# Side-chain choices for a nanobody against a DUF4242 domain

The nanobody studied here covers a largely helical surface on a DUF4242 domain-containing protein from Dethiobacter alkaliphilus. One helix, with the loop that follows it, presents small and nonpolar side chains beside a lysine, and a second helix adds further lysines and an aspartate. All structures are computed, and each outcome reflects a predicted assessment of the interface, with no affinity measured.

Target sequence: MPLFLIKRNFGKITDEQLGSKASTSKKVCSAMPGVTWVRSYLSLENDEKVTYCIYEAPDADTVAKQAKDAGLPADEVIPLEAEIDPDTVQ

Starting nanobody sequence: QVQLQESGGGLVQAGGSLRLSCAASGNTSSILVLGWYRQAPGKEREFVAGIVRSSTRYADSVKGRFTISRDNAKNTVYLQMNSLKPEDTAVYYCAAVTEEDDDPYWGQGTQVTVSS

The two are predicted to dock like this:
């Protein structure tokens, strides 16, 4: 199943507020099939919380619908063509 | 903190229609997702349709035939099932996912049997 990278700028929310949004996202993702949340990375960019999320989904439209359903920003949705793992590099 | 009661199941001929209801009570303002799942004998429970905040979602097998809707005044969600097929025979469960609780709430289920 294809992977997607989603950039989400949450602005200047607290850690507690981000945790609440992550909990909601987990619940929506678990309750409604079609996507799998793989992992997310948090970056602080000019005191704004920005996440880079990796999802498995059939297409970008499904990722966008999932973001709307979970109430999350989806500022960029980038299809990922391949995974490059140091352990498999010759 | 949420109780769900399904109704409206029964026996129907193929091509027919049924409307399922799920009445929610308790702390209904905390509900994030309301949905319908079904389980046929010998199969795993599968998603049928759901309502989340801003949208609806359907399993591919029921798209165009089933419609989920909600009446907030009655705290009730409905599943309108049209053009029923024998493959739709299952126990249908209502489920609610809340913001506070990790596990979903389930109803007791209502039997739908579609005869050919």

Numbering is sequential along each chain and follows no antibody scheme. In the starting model, the binder's CDR1 residues L32 and V33 lie against the target's T24, V28, A31 and M32, with framework residues Y37 and F47 alongside. CDR2 reaches the target's K65 and D69, while CDR3 gathers around its K27. Each design carries one or more swaps in the binder and is compared with the template, the best sequence up to that point.

## 1. R57→N

The CDR2 swap R57→N has a neutral predicted effect, and the starting sequence remains the template. The arginine forms a salt bridge with the target's D69 and hydrogen bonds to Q66 and the backbone of M32 and P33, but it also places a positive charge near K65. Asparagine keeps the packing on target M32 and hydrogen bonds to K65, while neighbouring contacts rearrange. Relief from charge repulsion may offset the bonds lost.

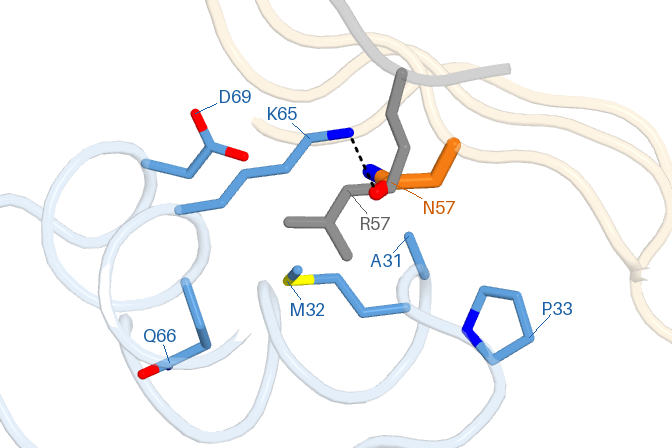
R57→N near target M32, P33, K65, Q66 and D69, with the old side chain in gray, the new one in orange and target residues in blue. Here and below, any dashes link polar atoms that lie close in one sampled model; the text goes by what most predictions agree on, which may be fewer bonds.

## 2. V33→I + S55→Y + T56→S

The combination V33→I + S55→Y + T56→S is disfavored by the calculation. In the template, V33 of CDR1 rests on the target's A31 and M32, while in CDR2, S55 hydrogen bonds to D69 and the backbone of T56 to K65. The variant cannot be placed reliably on the target. Tyrosine is the largest change and might crowd the serine's site, but no single swap can be held responsible.

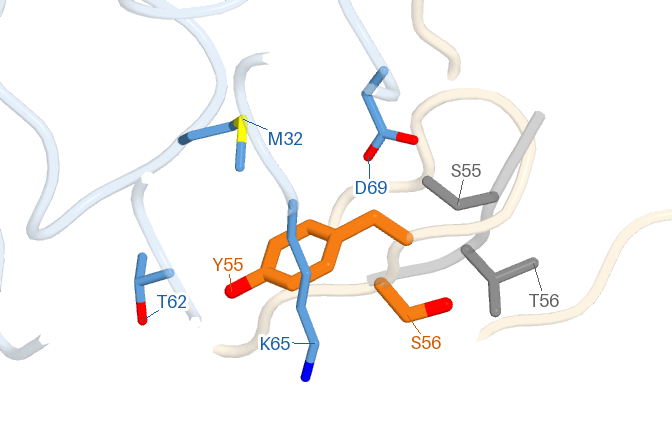
S55→Y and T56→S with target M32, T62, K65 and D69.

## 3. S55→P

For S55→P alone, the predicted effect is negative. Proline has neither the hydroxyl with which serine can bond to the target's D69 nor a backbone NH, and its ring restricts the shape of the loop. Either property could account for the result, although the modelled complex is too uncertain to distinguish them.

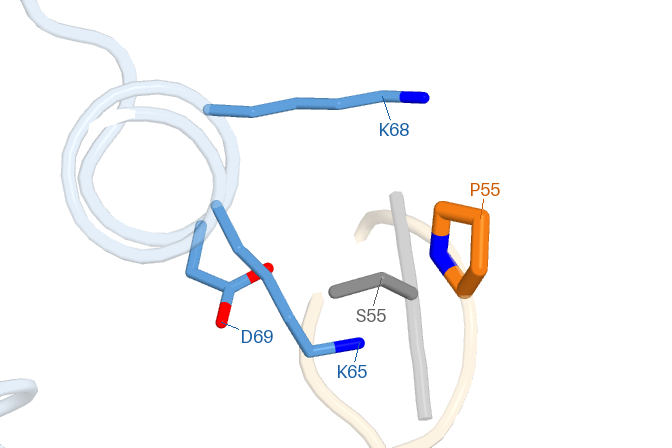
S55→P, with the variant laid onto the earlier design's pose, beside target K65, K68 and D69.

## 4. D102→S

Making D102→S in CDR3 leaves the prediction essentially unchanged, and the swap is not retained. The aspartate only grazes the target's K27, and serine makes no lasting contact. Despite the nearby lysine, this negative charge appears to contribute little.

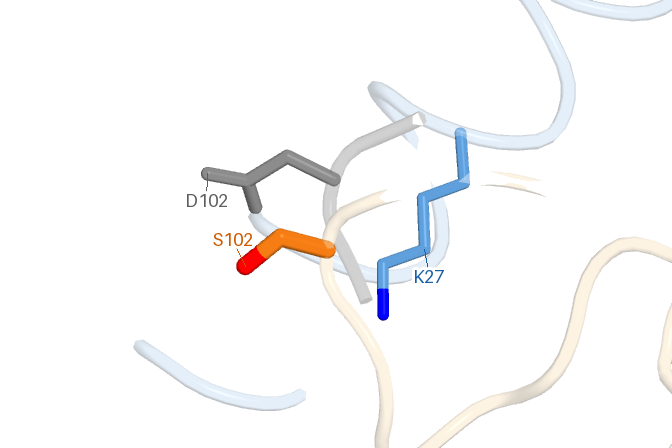
D102→S beside target K27.

## 5. P104→R

The calculation is indifferent to P104→R, so the template stands. This CDR3 proline has no persistent contact with the target, which is consistent with a neutral result. The arginine variant's position on the target is uncertain, however, and no new interaction can be assigned to it.

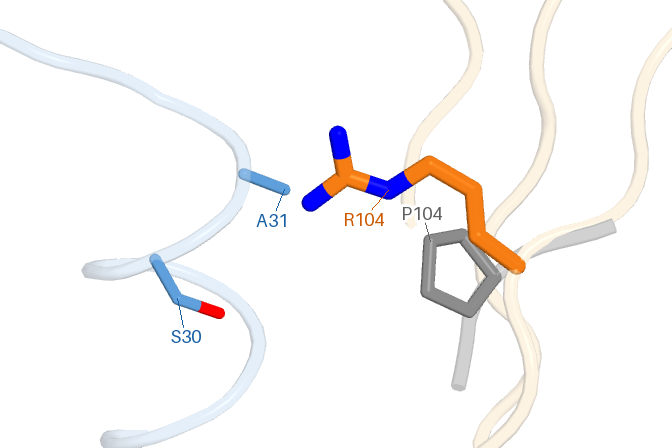
P104→R with target S30 and A31.

## 6. V33→Q + S55→R + T98→W

Together, V33→Q + S55→R + T98→W have a negative predicted effect, and no dependable binding arrangement emerges. Glutamine brings a polar group to a site facing the target's nonpolar A31 and M32. Arginine could pair with target D69, but would also approach K65 and K68. Tryptophan adds bulk where the binder's T98 backbone bonds to K27. Each is a plausible liability, and their contributions cannot be separated.

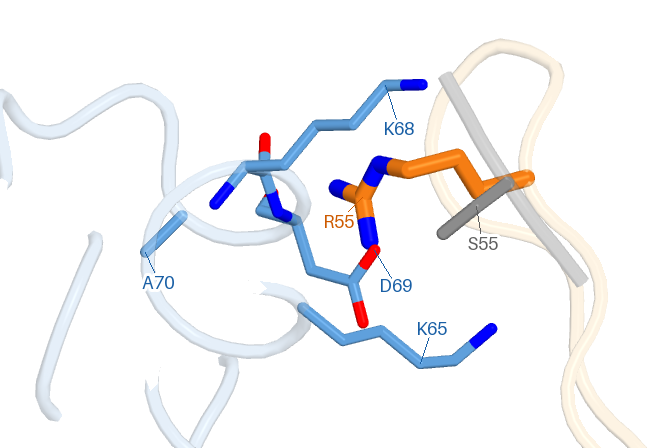
S55→R, with the variant laid onto the earlier design's pose, near target K65, K68, D69 and A70.

## 7. V52→L + S54→T + R57→N

The CDR2 combination V52→L + S54→T + R57→N is favored by the calculation and becomes the template. Like valine, L52 packs on the target's V28 and D69, but it touches A31 in place of M32. Whereas S54 has no sustained contact, T54 lies against target K68 and hydrogen bonds to D69 through both backbone and side chain. N57 keeps only the packing on M32.

Elsewhere, the binder's S55 gains a backbone bond to D69 and F47 gains contact with A31, while Y37 and T56 lose their hydrogen bonds and V33 leaves M32. Since R57→N is neutral alone, the improvement probably involves position 52 or 54, perhaps through a closer fit around D69, but neither swap is isolated.

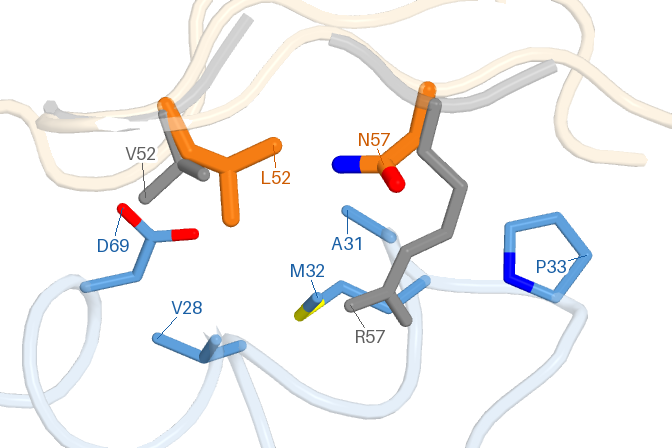
R57→N and V52→L, with the old binder laid onto the new pose, against target V28, A31, M32, P33 and D69.

## 8. L32→I

The CDR1 swap L32→I makes no appreciable difference to the prediction and is not carried forward. Leucine contacts the target's T24 and K27, whereas its isomer reaches only K27. The site seems to tolerate either hydrophobic shape.

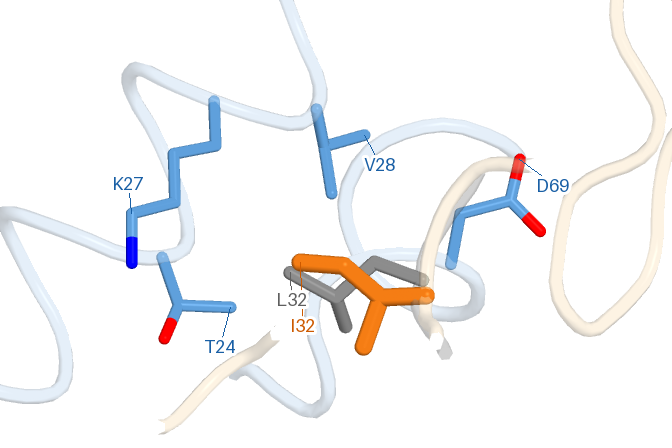
L32→I among target T24, K27, V28 and D69.

## 9. D102→G

With D102→G, the predicted effect is negative. Aspartate brushes the target's K27 and glycine brushes S23 and K27, so the direct contacts explain little. Farther away, the binder's L32 loses K27, L52 moves from V28 to M32, R53 shifts its hydrogen bond from the backbone of D69 to that of K68, and Y37 gains a bond to S30. Because serine is tolerated here in design 4, lost charge is an unlikely cause. Glycine may instead loosen CDR3 and alter how the binder sits.

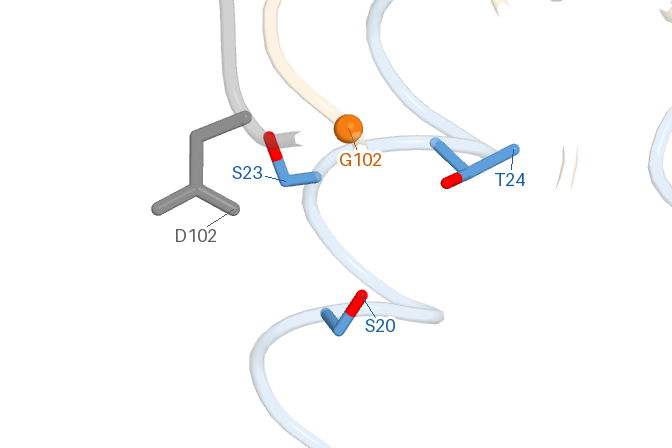
D102→G, with the old binder laid onto the new pose, near target S20, S23 and T24.

## 10. D102→N

The swap D102→N is neither favored nor disfavored, and the template is kept. Asparagine preserves the size of aspartate without its charge and makes only glancing contact with the target's S23 and K27. This supports the inference that a small polar side chain is sufficient here.

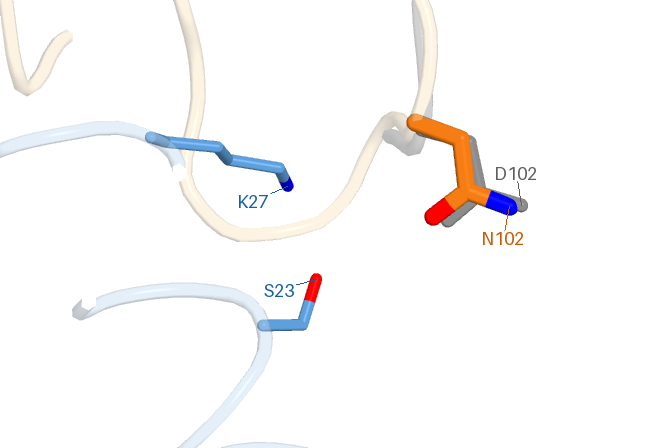
D102→N beside target S23 and K27.

## 11. N57→M

The calculation strongly disfavors N57→M. The template's asparagine packs on the target's M32, and methionine might seem a natural partner for that residue, yet the variant has no well-defined placement. Length alone is an unlikely explanation, since arginine is accommodated in the starting design. The position may need a polar group, although the template's contacts do not establish this.

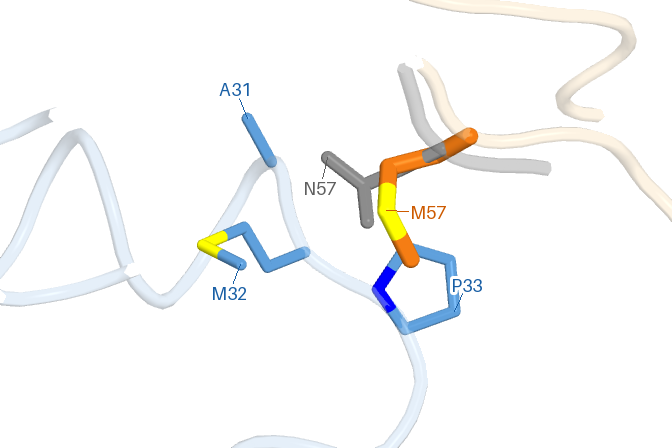
N57→M near target A31, M32 and P33.

## 12. N57→Y + V97→L + D101→S

For N57→Y + V97→L + D101→S, the predicted effect is strongly negative. Tyrosine puts a large ring where asparagine meets the target's M32. The other swaps alter CDR3, where V97 packs on target K27 and the backbone of D101 bonds to it. The resulting complex is too uncertain to interpret. Design 11 makes position 57 a suspect, but the CDR3 swaps may also contribute.

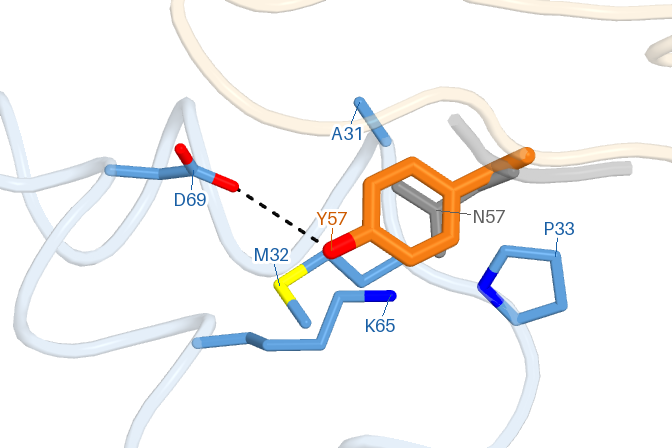
N57→Y with target A31, M32, P33, K65 and D69.

## 13. V33→I

On its own, V33→I has a positive predicted effect and enters the template. Both residues pack on the target's A31, so no new partner explains the gain. Isoleucine retains valine's branching and adds a carbon, which may fill the space over the small alanine more completely. The same swap appears in design 2, on a different template, showing that a disfavored combination can contain a swap that is useful elsewhere.

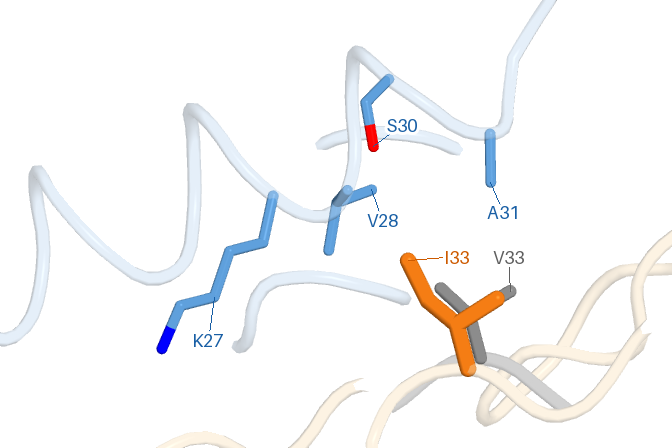
V33→I facing target K27, V28, S30 and A31.

## 14. V97→L

The single swap V97→L is disfavored by the calculation. Leucine packs on the target's K27 as valine does, and the binder's I33 now touches that lysine too. The contacts therefore reveal no clear defect. One possibility is that the longer side chain crowds a lysine already held by the CDR3 backbone.

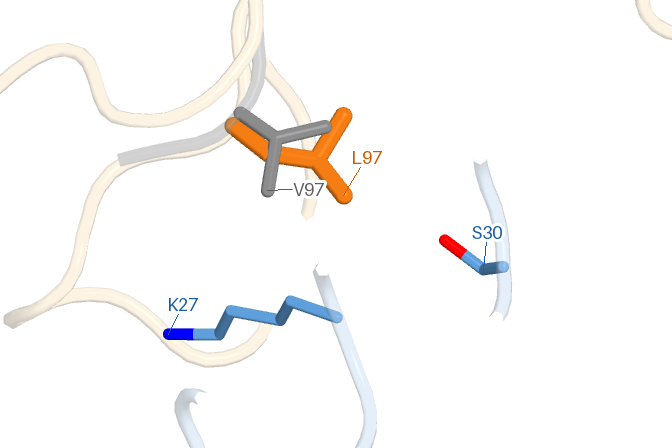
V97→L next to target K27 and S30.

## 15. T54→I

The calculation favors T54→I, which is carried into the template. Isoleucine gives up threonine's side-chain hydrogen bond to the target's D69, keeps the backbone bond, and packs on K65 and K68. The binder's neighbouring R53 gains a bond from its own backbone to D69 and another to the backbone of A70. Lysine carries its charge at the end of a hydrocarbon chain, and covering those chains, together with the R53 bonds, plausibly outweighs the lost hydroxyl.

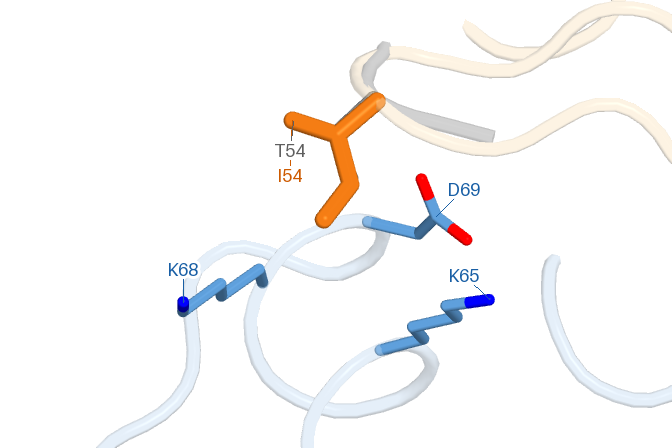
T54→I with target K65, K68 and D69.

## 16. D102→S

Repeated on the current template, D102→S again has a neutral predicted effect and is not adopted. The aspartate's marginal contact with target K27 disappears, and serine forms no stable replacement. The changes in CDR1 and CDR2 do not appear to have made this charge more important.

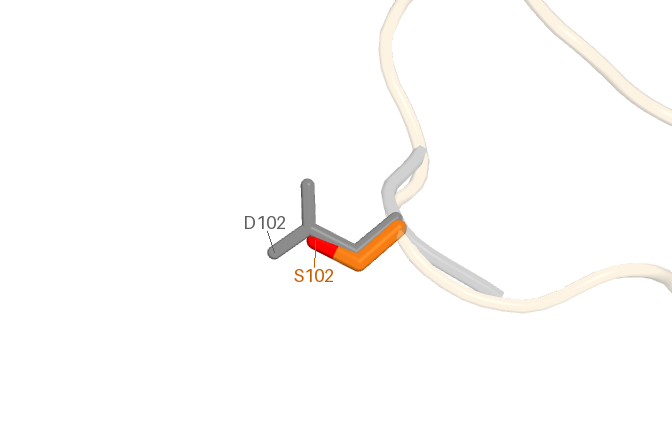
D102→S, with no target residue close enough to be drawn.

## 17. P104→W

The predicted effect of P104→W is negative. Proline stands clear of the target, whereas tryptophan packs on its K27. The binder's T98 loses its backbone bond to that lysine, and L32 also loses contact with it, while I33 gains K27 and V28. R53 shifts its bond from the backbone of target A70 to that of K68. Since arginine at position 104 is neutral on the starting template, the cost more likely comes from the bulky ring disturbing existing contacts than from removing proline.

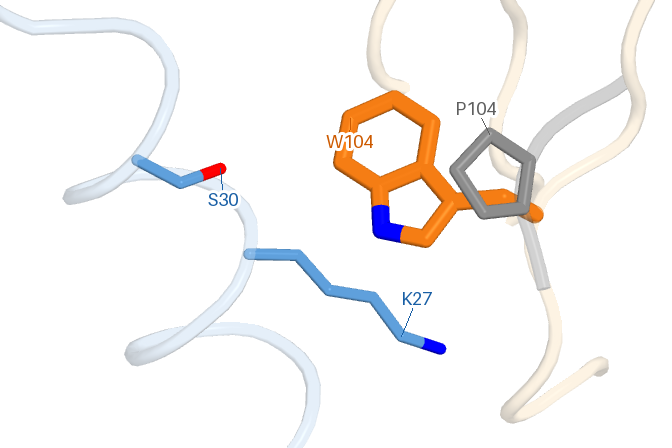
P104→W near target K27 and S30.

## What the predictions favor on this surface

The best sequence is design 15, which differs from the start by V33→I + V52→L + S54→I + R57→N. The calculation strongly favors it over the starting nanobody, although confidence in its modelled interface is only moderate.

Final nanobody sequence: QVQLQESGGGLVQAGGSLRLSCAASGNTSSILILGWYRQAPGKEREFVAGILRISTNYADSVKGRFTISRDNAKNTVYLQMNSLKPEDTAVYYCAAVTEEDDDPYWGQGTQVTVSS

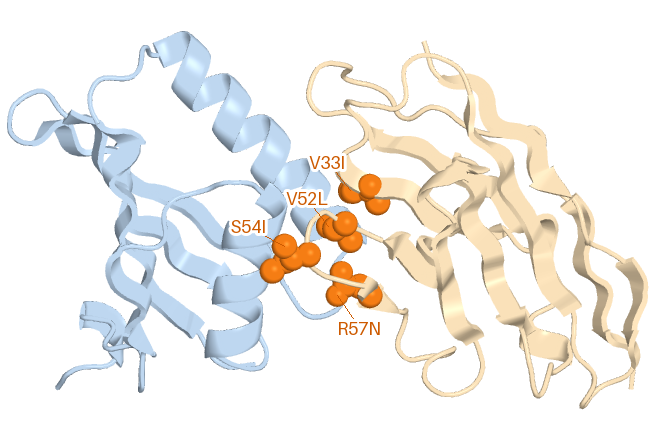
The final complex, with the target in pale blue, the binder in pale orange and side chains that differ from the start as orange spheres.

The predictions favor nonpolar cover over the target's T24, V28, A31 and P33, supplied by the binder's L32, I33, F47 and L52. Isoleucine is preferred to valine at position 33 and is about equivalent to leucine at 32, while L52 is supported only as part of a combination.

On the second helix, the target's D69 gathers hydrogen bonds from binder residues 53 to 55. The favored arrangement keeps serine at 55 and places a branched hydrophobic residue at 54, against target K65 and K68. Position 57 suits a polar residue, with the final asparagine bonding to the backbone of target A31 and packing on M32.

The target's K27 is held by the backbones of the binder's T98, E99 and D101, with a compact valine at 97 beside it and E99 also bonding to target T24. Position 102 accepts aspartate, asparagine or serine. The predictions advise against proline at binder position 55, methionine at 57, leucine at 97, glycine at 102 and tryptophan at 104, and they favor modest gains in nonpolar packing that leave the backbone bonds to the target's K27 and D69 intact.